Nanobody designs against Dictyostelium discoideum GTPase activating protein homolog 4 (mgp4)

Target sequence: IPIEEIMFKQKSKFPNLDIPYILVLLVNLIKKLDNGMGMKTEGIFRIPGHTSEVNALKKLINEQGEYQFPPDLYSIHPIASLLKLWLREMPQPLIPNYVYDKSLECQSIEEFIVFFKFLPASNQKIITYLAGFLNELVQPDNVVTSKMNLDNVAMVFAPSFLRCDSQDMILANVDREKTLVKLIIEGYLKLS

Starting nanobody, numbered sequentially along the chain: EVQLVESGGGLVQPGGSLRLSCAASGFTFSDYAMGWFRQAPGQEREFVAFISWSGGSTDYSDSAKGRFTISRDNAKNTVYLQMNSLKPEDTGVYFCAASRDYYTEGDFYDYWGQGTQVTVSS

Here is the predicted structure of the unmutated complex.
Amino acid sequence: IPIEEIMFKQKSKFPNLDIPYILVLLVNLIKKLDNGMGMKTEGIFRIPGHTSEVNALKKLINEQGEYQFPPDLYSIHPIASLLKLWLREMPQPLIPNYVYDKSLECQSIEEFIVFFKFLPASNQKIITYLAGFLNELVQPDNVVTSKMNLDNVAMVFAPSFLRCDSQDMILANVDREKTLVKLIIEGYLKLS
Amino acid sequence: EVQLVESGGGLVQPGGSLRLSCAASGFTFSDYAMGWFRQAPGQEREFVAFISWSGGSTDYSDSAKGRFTISRDNAKNTVYLQMNSLKPEDTGVYFCAASRDYYTEGDFYDYWGQGTQVTVSS
């Protein structure tokens, strides 16, 4: 469903939250589970959650409207998979297609900010939130155990941020997409 | 040029087995998750199985679980689908696909083979 509809429906329960609650829920679950060690999980965001568990979580969230999850029903991999999947399934990508080509030319976070500030407010807030989380995820004290460094995280998250509309350009743009996501993660403080 | 070339399809009786292969070229195979999809005439393409970059993680559709096994050999740039206990409803064109991440939604895969026909009939 569109971001605008999500924000409208959640307004009564979360009037001060300016991003979809599902994102906050999934990020907080990742940080909270495994006795606070969720971000240290080996292969997080790279190892898939089982499809049945991802689908069950998705159905629970969609049908109940409540986001309270008993800790013993969840493991890290399905939650991480659902976070990426939720972003990929949005009607429009976080970085809209009208700036896709321009965004891939960026050599620095400052160049990205030039057009970032003209994106819809919801996109700006979601990108900033995710970049902050991913920056924390790739800190050395997490990476030593998770084995998911900045390059790895940028690679697996690129499809969640960007969508290439040209089949002929997908392979050519892989490294460019990864580089852009790395810039966003490293420079997230400048986005706010 | 990215190429995914499936082989191993054919006609088989119910209860039989087939092993599909998909040879990949034109990209760094070990950086990609691989999937198998199938399409029967007049039907939408449906997910069968995926396998992670290293081969350490796999998952299957409900209809494939317990009968099909996906595997990969990164040294040979090849992904396989071993299909056992085949049923008439398994009939269709089988495609291998590649993506930088794992998905059950085919629209999220970047590259596709041309497909190989599997026909299960007495």

All structures here, and all judgments of whether an edit helps, harms or preserves binding, come from computation rather than measurement.

1. R100T replaces a binder CDR3 arginine that lies against target M155, P159 and V174 and forms a salt bridge with E177. The edit is predicted to weaken binding greatly, so the starting design stays. No reliable bound structure emerges. Threonine is short and uncharged, so it probably can neither reach the acid nor cover the nonpolar surface beside it.

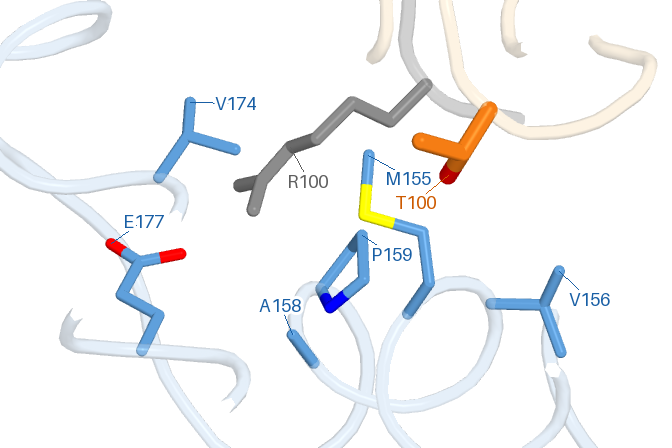
Binder edit R100T near target M155, P159, V174 and E177, with the old side chain gray, the new one orange and target residues blue. In every panel, a dashed line is a polar contact in that particular model; the text counts only contacts that most of the models share.

2. F50L+F108W changes two binder phenylalanines: F50 in CDR2 rests on target P48, and F108 in CDR3 on target R88 and E89. This design ranks far lower than the start and is dropped. The binder cannot be placed on the target with confidence. Leucine may miss the fit of a flat ring against proline, or tryptophan may be too bulky for its site, but the two effects cannot be separated.

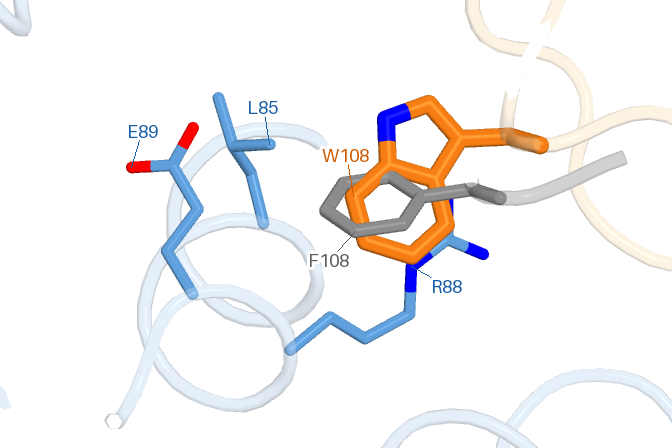
Binder edit F108W beside target L85, R88 and E89.

3. S52T adds a methyl group to a binder CDR2 serine that only grazes target P48. It is predicted to strengthen binding, and this becomes the best design so far. T52 now sits against P48. Elsewhere, binder Y32 gains contact with target L171, while binder Y102 loses contact with target R46. The methyl probably fills a small gap beside the proline ring without giving up the hydroxyl.

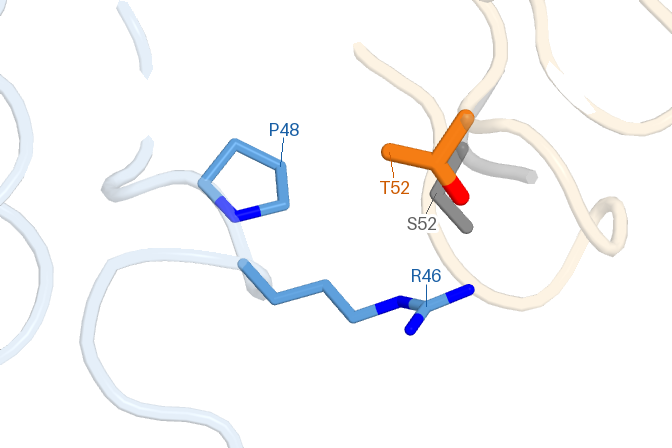
Binder edit S52T with target R46 and P48.

4. D107E lengthens an acidic binder CDR3 residue that has no lasting contact with the target. Predicted binding is essentially unchanged, and the edit is not kept. E107 makes no lasting contact either, which may be why its length matters little. Shifts elsewhere are mixed: binder S54 gains a hydrogen bond to target R46, for example, but binder E105 comes near the like-charged target E89.

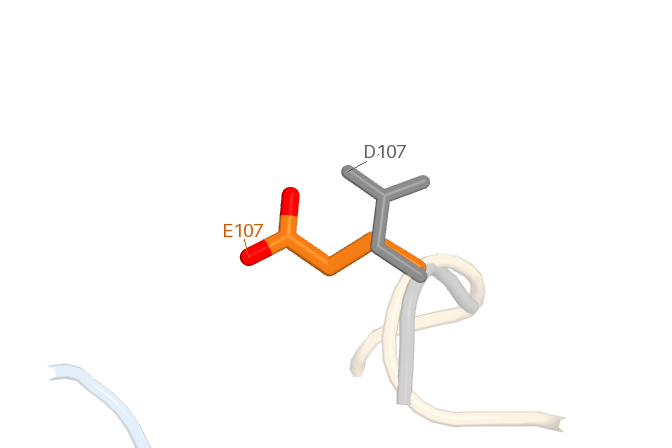
Binder edit D107E, with no target residue close enough to be drawn.

5. S54D+G55S+Y103W alters two binder CDR2 residues that do not engage the target, along with a CDR3 tyrosine that leans on target R88. The design ranks about level with design 3, which remains the best design so far. D54 forms a salt bridge with target R46, S55 stays free, and W103 spreads across target K84, L85 and R88. Binder D59, however, loses its close fit against target T51. The gains may be offset by that loss or by the cost of stripping water from charged groups.

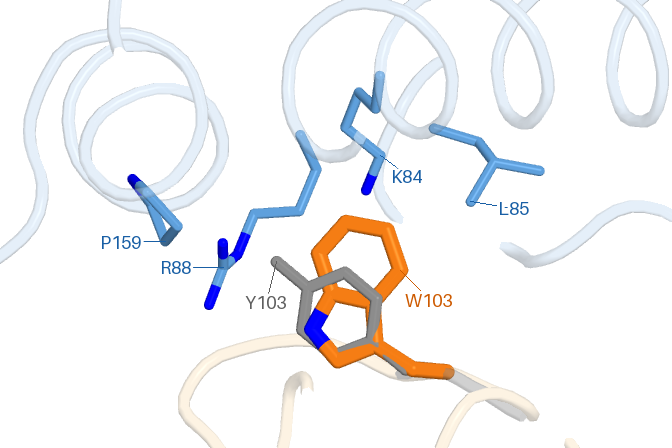
Binder edit Y103W among target K84, L85, R88 and P159.

6. A33S+S54D+G55S combines the same CDR2 pair with a CDR1 edit, all at binder positions without a stable target contact. Affinity is expected to stay about the same, so design 3 is retained. D54 again pairs with target R46, and neither new serine engages the target. The salt bridge has now appeared twice without a net benefit, perhaps because water satisfies these charges nearly as well as they satisfy each other.

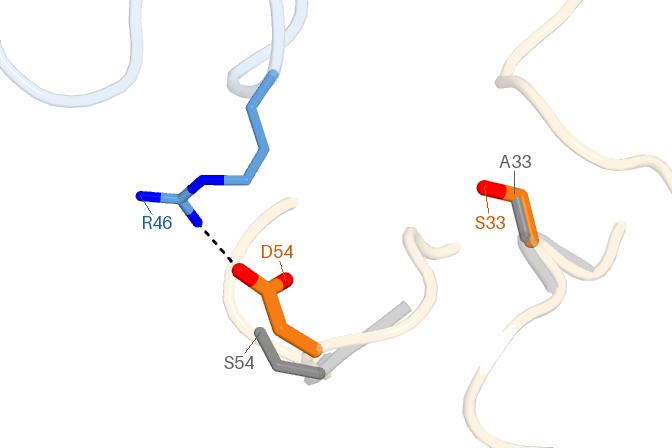
Binder edits S54D and A33S, shown with target R46.

7. T28R+S54D+G55E+S57E puts a positive charge in the binder's CDR1 and three acids in CDR2. Of the old residues, only S57 has a regular partner, target P48. The design ranks slightly higher, and all four edits are carried forward. E57 lies along both I47 and P48 of the target, D54 just brushes target R46, and R28 and E55 have no settled partner in this model. The longer stem of E57 may cover the target loop better, though the small gain cannot be assigned to one edit.

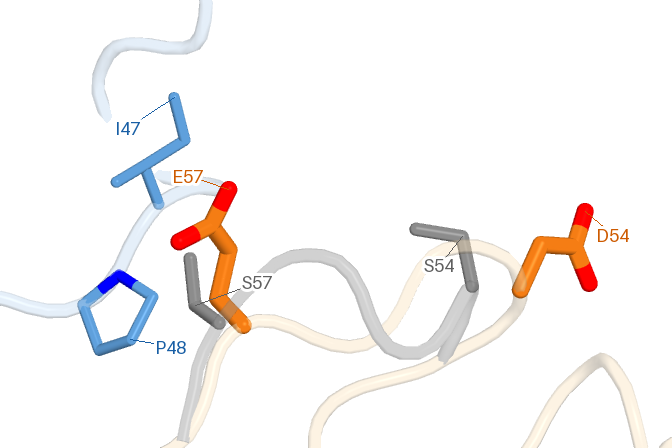
Binder edits S57E and S54D, shown with target I47 and P48.

8. E55S+K65R changes a CDR2 residue and a framework residue of the binder, neither in sustained contact with the target. The pair is expected to enhance affinity and gives the new best design so far. S55 hydrogen bonds to target R46, while R65 remains off the interface. That bond is a plausible reason, but neither edit is tested alone. S55 also made no such contact in designs 5 and 6, so any benefit seems to depend on its surroundings.

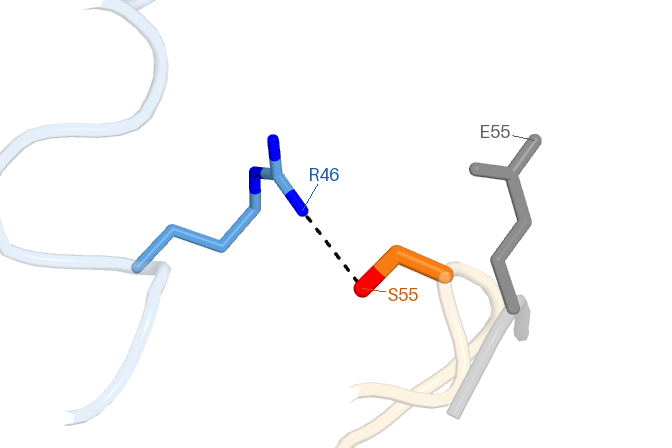
Binder edit E55S next to target R46.

9. R28T+S55R+R65K replaces binder R28, which in the model of design 8 forms a salt bridge with target D175, together with S55, the partner of target R46, and the noncontacting R65. Binding is predicted to weaken, and design 8 stays. T28 has no target partner. R55 reaches target E42 for a salt bridge but also lies against the positive R46. Repulsion there and the lost pairing with D175 could each outweigh the new attraction.

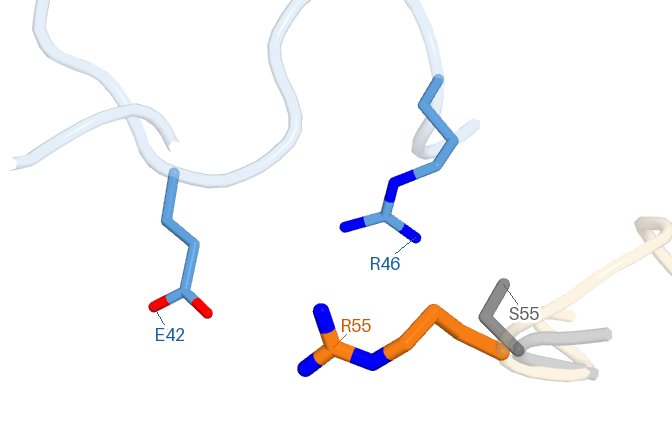
Binder edit S55R with target E42 and R46.

10. R28T+F50Y+R65K makes the same two reversions, at the partner of target D175 and in the framework, and adds a hydroxyl to the binder ring that meets target P48. The result ranks lower than design 8 and is set aside. Y50 still rests on P48, whereas T28 leaves D175 behind. The missing salt bridge is the most visible explanation, although a cost from the hydroxyl or from R65K cannot be excluded.

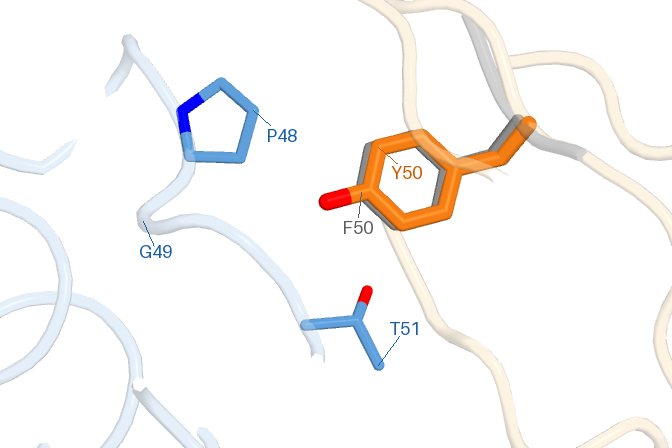
Binder edit F50Y near target P48, G49 and T51.

11. Y32W enlarges a binder CDR1 ring that touches target L171. This single edit is predicted to strengthen binding and joins the best design so far. W32 keeps the same partner, and binder Y102 settles against target S81. The broader indole ring probably shields more of the leucine from water, improving a nonpolar contact that already exists.

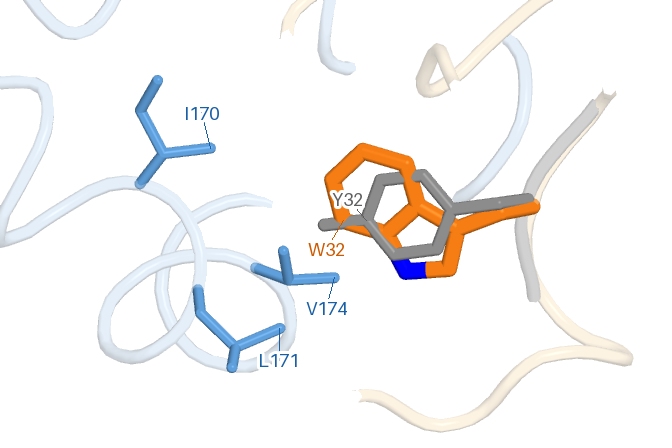
Binder edit Y32W beside target I170, L171 and V174.

12. S55W+D101M+Y102E replaces three binder residues with polar contacts. S55 hydrogen bonds to target R46, D101 pairs with target K84, and Y102 lies against target P48 and S81, hydrogen bonding to the latter. A large reduction in affinity is expected, and the edits are discarded. W55 covers target G43, R46 and I47, M101 touches target V156, and E102 keeps only P48. The old polar bonds disappear, as does the bridge from binder R28 to target D175. Added nonpolar contact apparently cannot make up for these specific pairings.

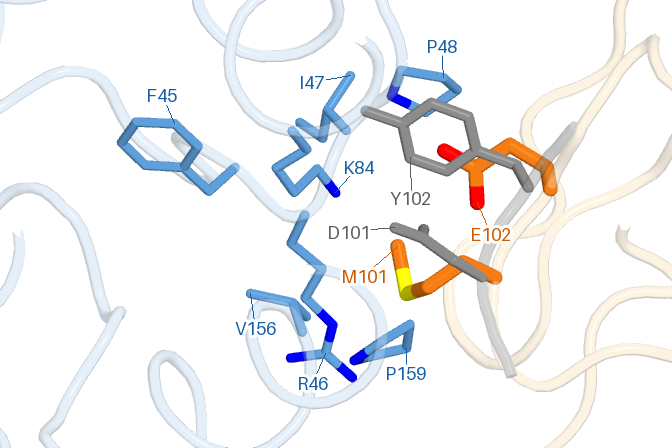
Binder edits Y102E and D101M, with target residues including R46, P48, K84 and V156.

13. R28T+W32F+R65K shrinks the binder ring on target L171, removes the arginine paired with target D175 and reverts the noncontacting framework position. This design ranks lower than design 11 and is not kept. F32 still meets L171, but T28 makes no stable contact. Less coverage of the leucine and loss of the salt bridge are both reasonable causes, and their shares are unknown.

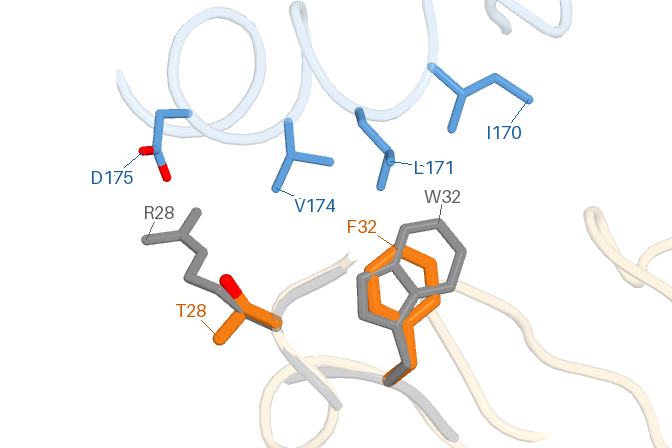
Binder edits W32F and R28T with target I170, L171, V174 and D175.

14. E57V+F108E changes the binder glutamate lying along target I47 and P48 and the phenylalanine lying on target R88 and E89. Together the edits are predicted to weaken binding sharply, leaving design 11 in place. V57 retains both partners. E108 forms a salt bridge with R88, but the ring's contacts are gone, and binder Y102, Y103 and T104 lose their snug fit against target S81, R88 and T51, respectively. This suggests that F108 helps seat CDR3 in a way a charge pair cannot, though E57V may contribute to the loss.

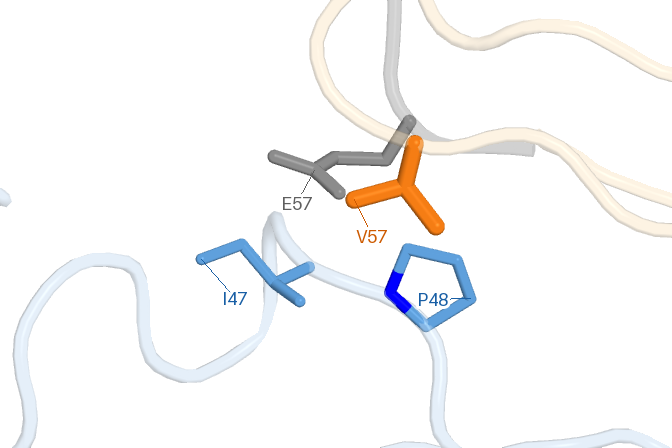
Binder edit E57V beside target I47 and P48.

15. R28T+R65K+Y109F again replaces the binder's partner for target D175 and its framework arginine, and takes the hydroxyl from a CDR3 tyrosine with no persistent target contact. The design ranks far lower than design 11 and is dropped. Modelling yields no dependable complex, so contacts cannot explain the result. The same reversions accompany smaller losses in designs 9, 10 and 13, which hints that the Y109 hydroxyl supports the shape of the binder's own loop.

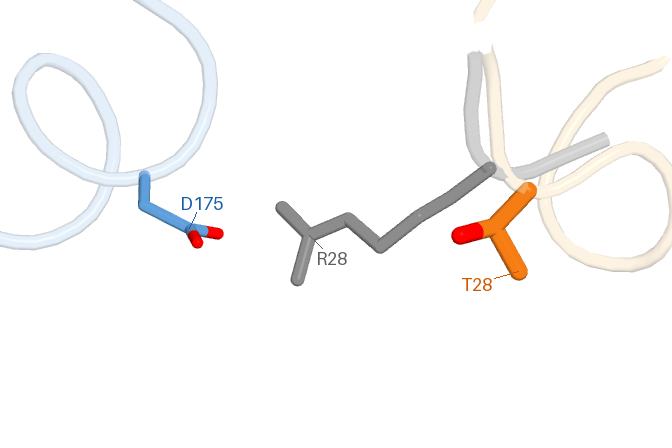
Binder edit R28T with target D175.

16. R28I+W32Y+R65K changes the binder residues that meet target D175 and L171, along with the framework arginine outside the interface. Affinity is expected to be much reduced relative to design 11, and the edits are not adopted. I28 finds no target partner, Y32 stays on L171, and binder Y102 no longer fits closely against target S81. Undoing Y32W probably accounts for part of the loss, and the nonpolar isoleucine cannot replace a salt bridge.

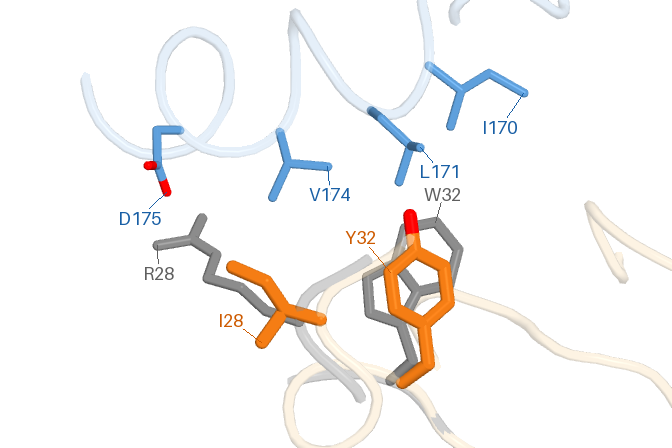
Binder edits W32Y and R28I with target I170, L171, V174 and D175.

The best design overall is design 11, which carries T28R+Y32W+S52T+S54D+G55S+S57E+K65R. It ranks far higher than the start, and its interface is predicted with confidence.

Final sequence: EVQLVESGGGLVQPGGSLRLSCAASGFRFSDWAMGWFRQAPGQEREFVAFITWDSGETDYSDSARGRFTISRDNAKNTVYLQMNSLKPEDTGVYFCAASRDYYTEGDFYDYWGQGTQVTVSS

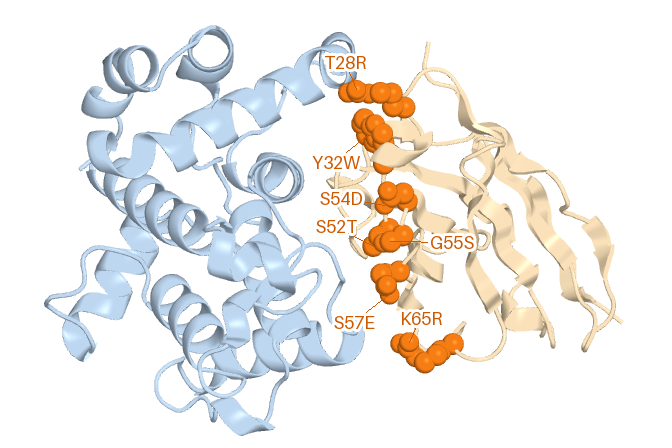
The whole final complex, with the target pale blue, the binder pale orange and side chains that differ from the start as orange spheres.

The predictions favor a binder that closely covers two nonpolar sites on the target, P48 and L171. Binder F50, T52, E57 and Y102 surround P48, while binder V2, F27 and W32 gather around L171, with D110 and Y111 against neighboring target I170. The clearest support is for threonine at 52 and tryptophan at 32, since each ranks higher as a single edit. Both modestly enlarge a side chain that already faces its partner.

In CDR3, the predictions favor arginine at 100, long enough to cross target V174 and pair with E177. They also favor keeping an acid at 101 for target K84, tyrosine at 102 for target S81, and phenylalanine at 108 over target R88 and E89, although this evidence comes from combined edits. Arginine at 28 facing target D175 and a small hydrogen-bonding residue at 55 facing target R46 also appear useful, but every removal of R28 comes with R65K, and E55S comes with K65R. Binder W53, on target R46 and V156, and binder D59 and T104, on target T51, contribute contacts but are never varied.

The predictions argue against shortening binder R100, and they advise caution over a positive charge beside target R46 or an edit to binder Y109, despite its lack of target contact. New salt bridges to target R46, E42 and R88 all appear in designs that rank level or lower, so the models give little reason to trade an established ring contact or hydrogen bond for another charge pair.